# Fitting a nanobody to a bacterial cytidyltransferase-like protein

How do you bind a surface where charged and greasy side chains sit side by side? This site on a bacterial cytidyltransferase-like domain-containing protein mixes the two across helices, strands and loops. Covering hydrophobic groups is generally favorable, but burying a charge without a partner is costly.

Target sequence: MSENILVVGVFDLFHVGHLTLLEKSKALGDKLFIIVNGDKMTGEYKRTPYINENDRKRLIEALDIVDEAVISNEFDIKPYIEQFNITKIVHGDDWELNSYMEQIRCTPEYLAAQGCEIVMLPYTQGISTSALIKQIKQS

Starting nanobody: QVQLVESGGGLVQSGDSLRLSCTASGRTSSIVFMGWYRQAPGKRRELVADISRSGNAGYADSVKGRFTISRDNTKDTVYLQMNSLKPEDTAVYYCNAMVAKETDTYWGKGTQVTVSS

Co-folded model of the target and the binder:
Amino acid sequence: MSENILVVGVFDLFHVGHLTLLEKSKALGDKLFIIVNGDKMTGEYKRTPYINENDRKRLIEALDIVDEAVISNEFDIKPYIEQFNITKIVHGDDWELNSYMEQIRCTPEYLAAQGCEIVMLPYTQGISTSALIKQIKQS
Amino acid sequence: QVQLVESGGGLVQSGDSLRLSCTASGRTSSIVFMGWYRQAPGKRRELVADISRSGNAGYADSVKGRFTISRDNTKDTVYLQMNSLKPEDTAVYYCNAMVAKETDTYWGKGTQVTVSS
Repeated sequence: MSENILVVGVFDLFHVGHLTLLEKSKALGDKLFIIVNGDKMTGEYKRTPYINENDRKRLIEALDIVDEAVISNEFDIKPYIEQFNITKIVHGDDWELNSYMEQIRCTPEYLAAQGCEIVMLPYTQGISTSALIKQIKQS
Repeated sequence: QVQLVESGGGLVQSGDSLRLSCTASGRTSSIVFMGWYRQAPGKRRELVADISRSGNAGYADSVKGRFTISRDNTKDTVYLQMNSLKPEDTAVYYCNAMVAKETDTYWGKGTQVTVSS
């Protein structure tokens, strides 16, 4: 049976750290699906991305390891878990698991019913978008 | 199963270099990534550098330009060359390997790196 992997993220100023996360995620299964957090959602809890959501999605879709990407401005990802028959949701281990489940509006009971689990990869790496911005502003 | 053995840690002065090695054994043909993580007292374990089987390397911002990861697939070994060491690099350094289709990754026992001022 297909192992369908989901990764959710902003992917602003796409860099090799993002790519490595997606490569590791693809290596966990057969198909890789991406939710690109939309500009409105991201701007409300973080900062407005520098690259608009449609361009961020297009960049992600250009990767041969990505099977499909969608834009969402909703924290609740349950519709996509069901639509794509997701079996693993991958996130970095820099988040506490229960806090992440709350952010995506998923309970352990719901995930078990869907045959879906969250996989926490040992990930906190990458080019910091903030550090890159500071470097550009100082040059 | 995969076993990882680190070596090369030690006590050095600020500005010195060290080279860490990690050799994998067991079912190594399916290893897709190898890398180094570190954990300082009271802090979370953090990625330092990783490298794919094809040689694509990634680095944490704090070590970029000072550390270099490399991989010898014929020996199933990864190396971390650490130049211009700073006291904030003091940590236990752990080797990690990711195997295709396996949810859990493999960890070594760690090697201590201590950088005195």

Residues are numbered sequentially along each chain, without an antibody numbering scheme. All structures and binding effects here are computed, not measured. Each mutant is compared with the current lead, initially the starting nanobody.

## 1. What does an extra methylene do in CDR1?

V32I is expected to hurt binding. The nanobody's V32 only grazes the target's A27, and with isoleucine the complex cannot be modelled reliably. So faint a contact does not explain the loss.

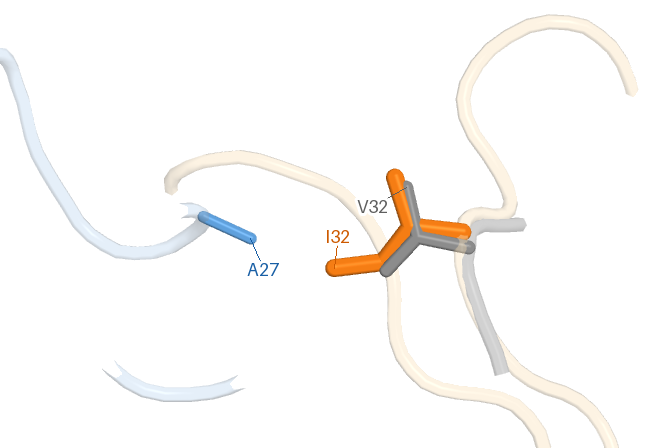
V32I near target A27, with the old side chain gray, the new one orange and target residues blue. Each close-up shows one of several predicted models, with close polar atoms joined by dashes; the text goes by what most predictions agree on, which may be fewer bonds.

## 2. What if a CDR2 aspartate becomes glycine?

D50G is expected to hurt badly. The nanobody's D50 forms a salt bridge with K24 on the target's helix, and the mutant has no dependable binding arrangement. Removing the carboxylate probably leaves that lysine without its partner.

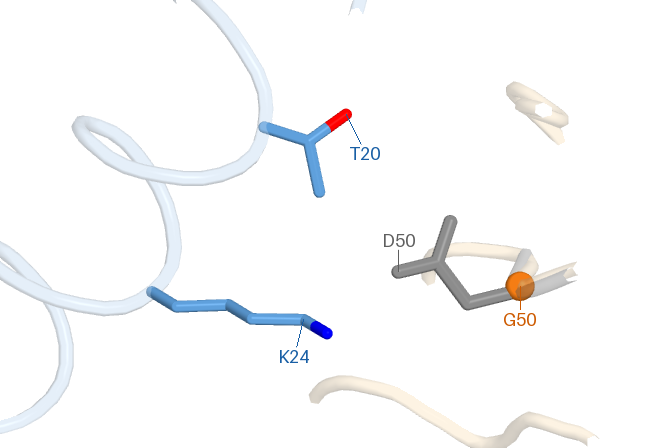
D50G laid onto the lead's pose, with target T20 and K24.

## 3. How does proline fare in CDR3?

A large loss is expected from K101P. The nanobody's K101 makes a backbone-to-backbone hydrogen bond with target A27, rests against G29 and forms a salt bridge with D30. Proline has neither a charge nor a backbone NH, which may be why the mutant's placement becomes uncertain.

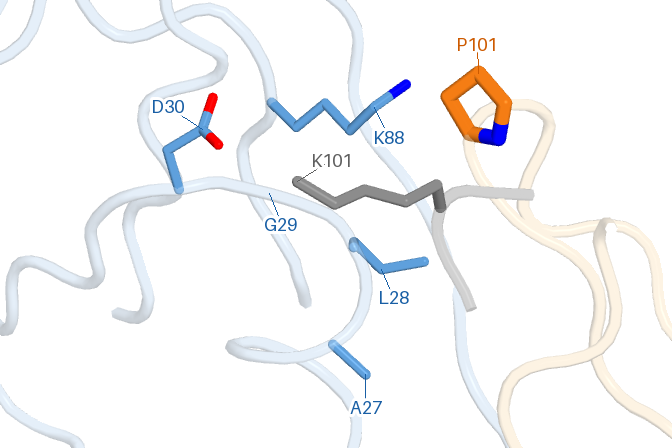
K101P beside target A27, L28, G29, D30 and K88.

## 4. Phenylalanine or tryptophan against the helix?

F33W is expected to help, and it becomes the current lead. In CDR1, F33 lies against the target's T20, E23 and K24, while W33 keeps T20 and K24. The broader ring may better cover the threonine's methyl group and the lysine's hydrocarbon stem.

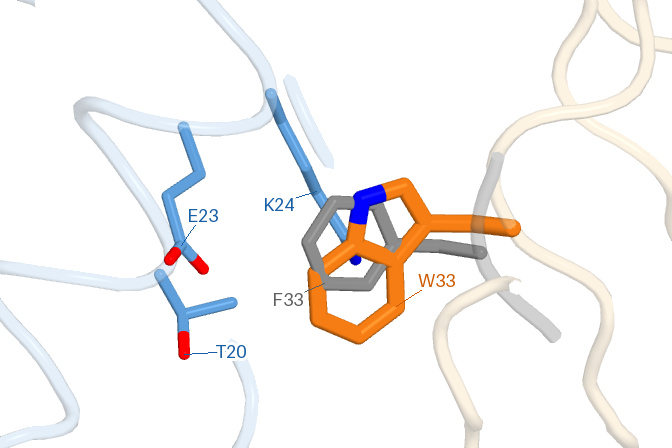
F33W with target T20, E23 and K24.

## 5. What happens when a CDR2 tyrosine becomes asparagine?

Y59N is expected to make little difference, so the lead stands. Y59 skims the target's T124, Q125 and G126. N59 gains a backbone-to-backbone hydrogen bond with G126, but the nanobody's K64 loses its own bond to that backbone, and the changes may cancel.

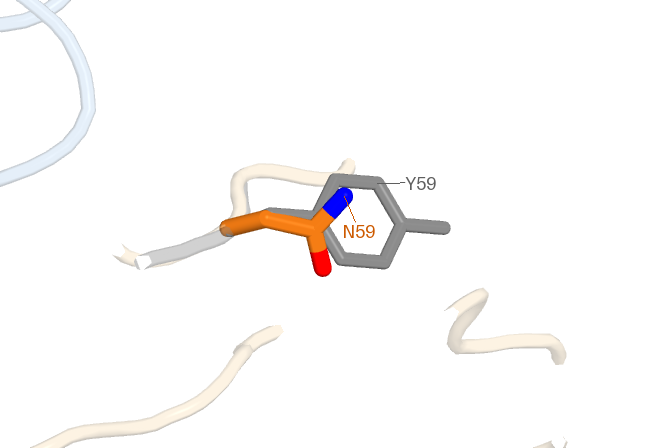
Close-up of Y59N, with no target residue near enough to draw.

## 6. Threonine or serine against the strands?

T103S is expected to help and joins F33W in the lead. In CDR3, serine keeps threonine's contact with target V119 and adds a hydrogen bond to E117. The nanobody's K101 also gains contact with L28 and a hydrogen bond from its backbone to target K88. Dropping the methyl group may let the loop settle closer.

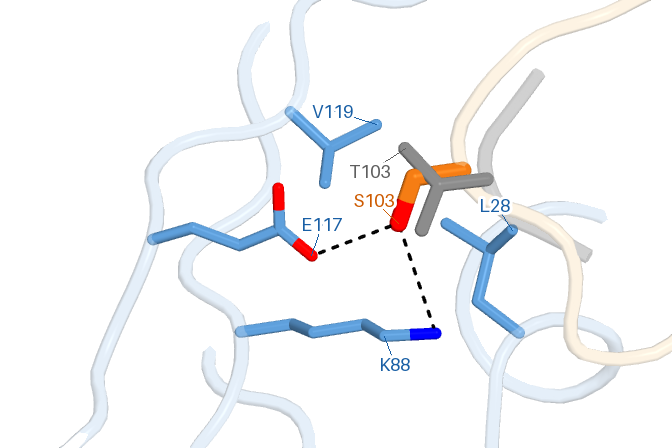
T103S with target L28, K88, E117 and V119.

## 7. What does an aromatic ring do at position 101?

K101Y is expected to hurt severely. The lead's lysine engages target A27 through D30, plus K88, whereas the mutant finds no convincing fit. Unlike proline, tyrosine retains a backbone NH, so the lost charge or the ring's bulk is the likelier problem.

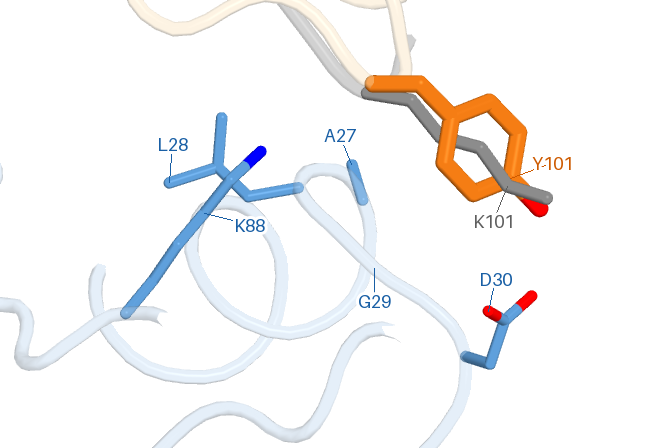
K101Y laid onto the lead's pose, with target A27 through D30 and K88.

## 8. What comes of changing two CDR2 neighbors?

G58N/Y59F is expected to help, and both mutations are carried forward. G58 has no consistent target contact, while N58 hydrogen-bonds to the target's T20. F59 only brushes Q125 and G126, and the nanobody's K101 loses contact with L28. The new bond is a plausible cause, but this mutant alone cannot separate the mutations.

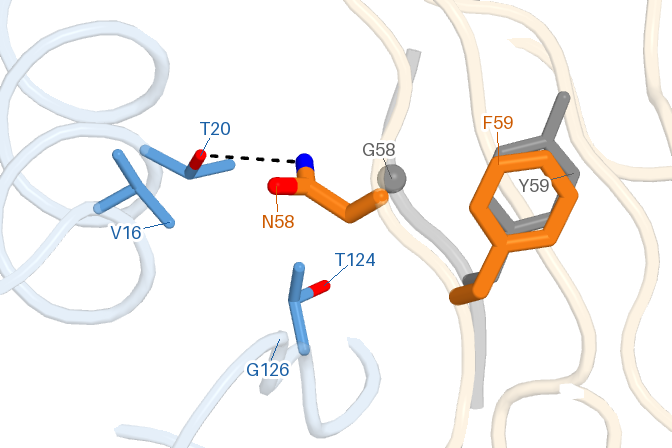
G58N/Y59F with target V16, T20, T124 and G126.

## 9. How does tyrosine at 101 fare with the new CDR2?

Here too, K101Y is expected to hurt greatly. The lysine it replaces still pairs with target D30 and contacts A27, G29 and K88, and no trustworthy complex emerges without it. The CDR2 changes apparently cannot compensate.

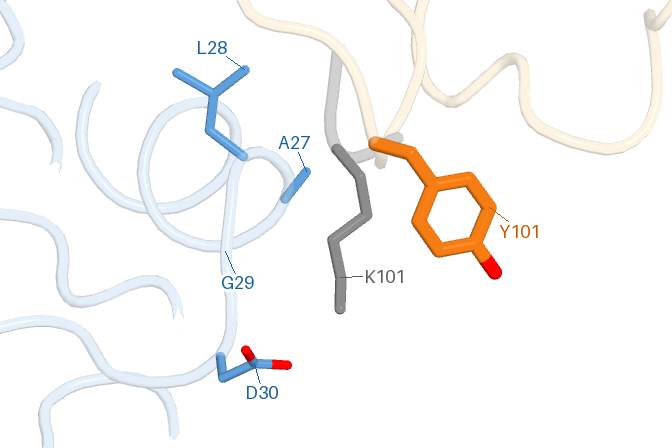
K101Y laid onto the updated lead's pose, with target A27 through D30.

## 10. What do two polar rings do in CDR3?

N96Y/S103H is expected to hurt considerably. N96 only grazes target P122, while Y96 hydrogen-bonds to K24, and the nanobody's Y37 gains a bond to P122's backbone.

However, H103 keeps only the V119 contact, giving up the hydrogen bonds that S103 now makes to target K88 and E117. The nanobody's K101 also loses its bond to K88. These losses may outweigh the gains, though neither mutation is tested alone.

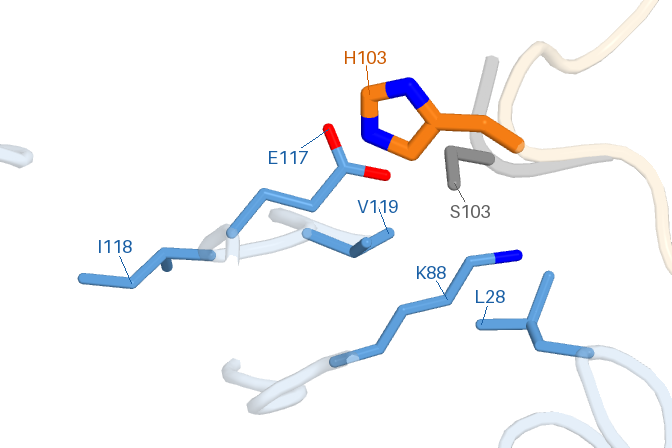
The S103H mutation with target L28, K88, E117, I118 and V119.

## 11. Alanine or arginine at position 100?

With A100R, binding is expected to stay about the same, and the lead keeps alanine. This CDR3 residue lightly touches target A27. Arginine adds only a glancing contact with G29, while the nanobody's K101 regains L28. The new charge finds no salt-bridge partner, which may explain the lack of benefit.

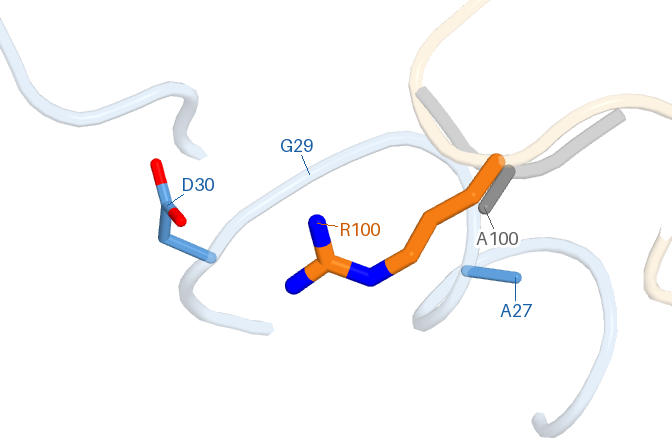
A100R near target A27, G29 and D30.

## 12. What if tyrosine at 101 comes with methionine at 105?

K101Y/T105M is expected to hurt sharply. The lead's T105 only skims target P122, while K101 supplies the D30 salt bridge, and the mutant cannot be placed with confidence. K101Y alone already causes a large predicted loss, so methionine's own effect is unclear.

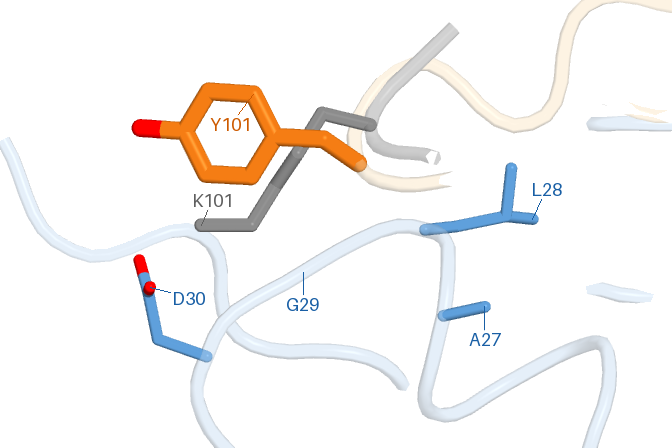
K101Y laid onto the lead's pose, with target A27 through D30.

## 13. What if one CDR3 residue shrinks and another grows?

A steep drop is expected for A100G/S103R, whose binding arrangement is uncertain. A100 contributes just a light touch on target A27, while S103 bonds to K88 and E117. Arginine could crowd that spot or repel K88, and glycine could loosen the loop. Either mutation might be responsible.

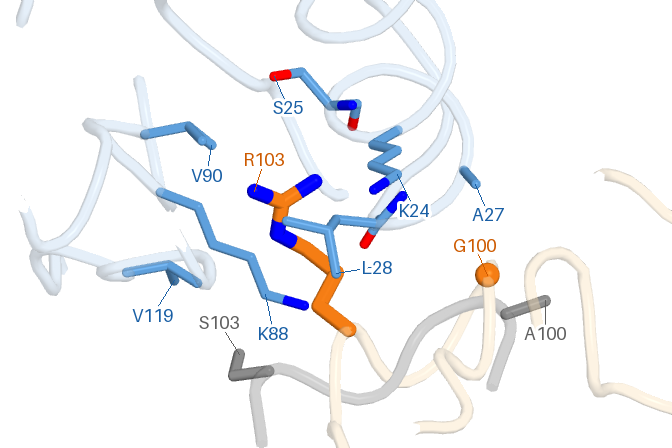
A100G/S103R laid onto the lead's pose, with target residues including A27, K88 and V119.

## 14. What does a negative charge do at position 33?

W33D is expected to hurt heavily. The lead's tryptophan covers target T20 and K24, and aspartate yields no reliable complex. Although it could in principle pair with K24, it removes the broad nonpolar face that phenylalanine and tryptophan share, and nearby target E23 may repel it.

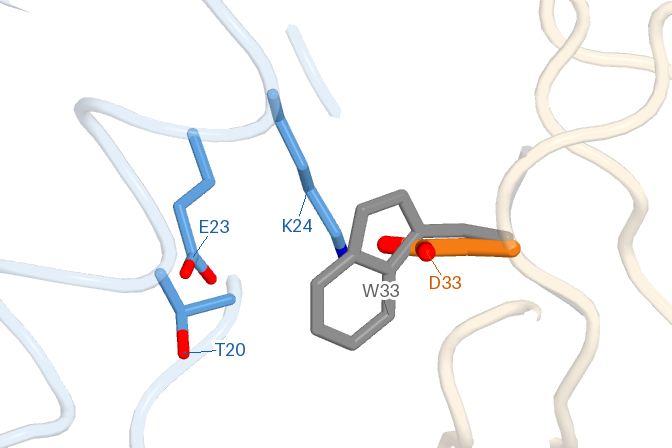
W33D laid onto the lead's pose, with target T20, E23 and K24.

## 15. Does the hydroxyl at position 59 matter?

F59Y is expected to leave binding essentially unchanged, so F59 stays. Either ring only brushes the target loop around G126. Since undoing Y59F has little effect, the earlier gain from G58N/Y59F most likely comes from N58.

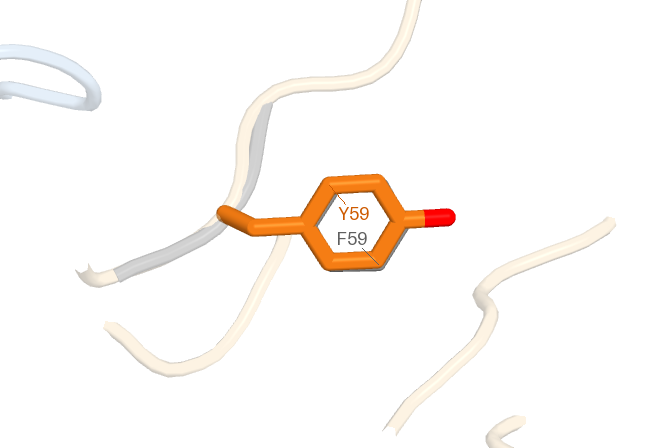
Close-up of F59Y, with no target residue near enough to draw.

## 16. Serine or leucine at position 103?

S103L is expected to hurt a great deal, leaving no credible fit. Leucine might suit the target's hydrophobic V119, but it cannot reproduce serine's hydroxyl bonding near K88 and E117. Its bulk may also interfere, consistent with serine outperforming threonine.

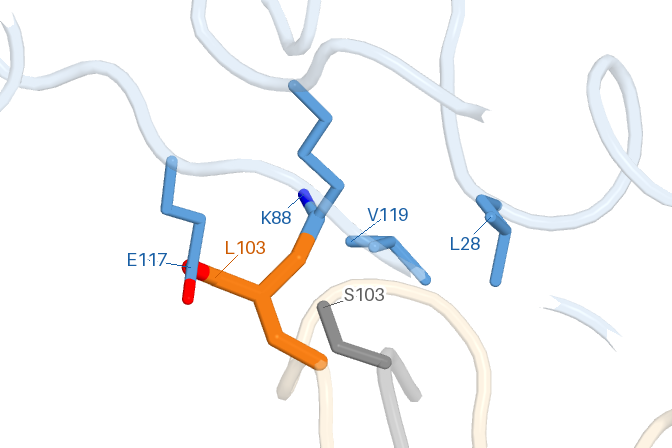
S103L with target L28, K88, E117 and V119.

## What this target wants

The best design carries F33W/G58N/Y59F/T103S. It is predicted to bind far better than the starting nanobody, with a confidently modelled interface.

Final nanobody: QVQLVESGGGLVQSGDSLRLSCTASGRTSSIVWMGWYRQAPGKRRELVADISRSGNANFADSVKGRFTISRDNTKDTVYLQMNSLKPEDTAVYYCNAMVAKESDTYWGKGTQVTVSS

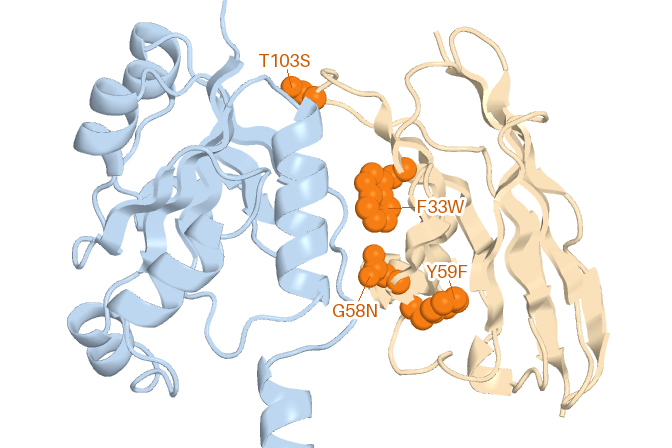
The final complex, with the target pale blue, the nanobody pale orange and mutated side chains as orange spheres.

Along the target's helix, the predictions favor a large aromatic at nanobody position 33 over T20 and K24, aspartate at 50 to pair with K24, and asparagine at 58 to hydrogen-bond to T20. In CDR3, they favor lysine at 101 for target D30 and a small hydroxyl side chain at 103 beside K88, E117 and V119.

Other modelled contacts go untested. The nanobody's M98 lies against target K24 and L28, Y37 and W107 meet P122, and L47 touches T124. Its R44 and R45 engage the D93–D94 loop.

Positions 59 and 100 tolerate the substitutions tried singly. The predictions argue against isoleucine at 32, an acid at 33, removing the charge at 50 or 101, and bulk at 103.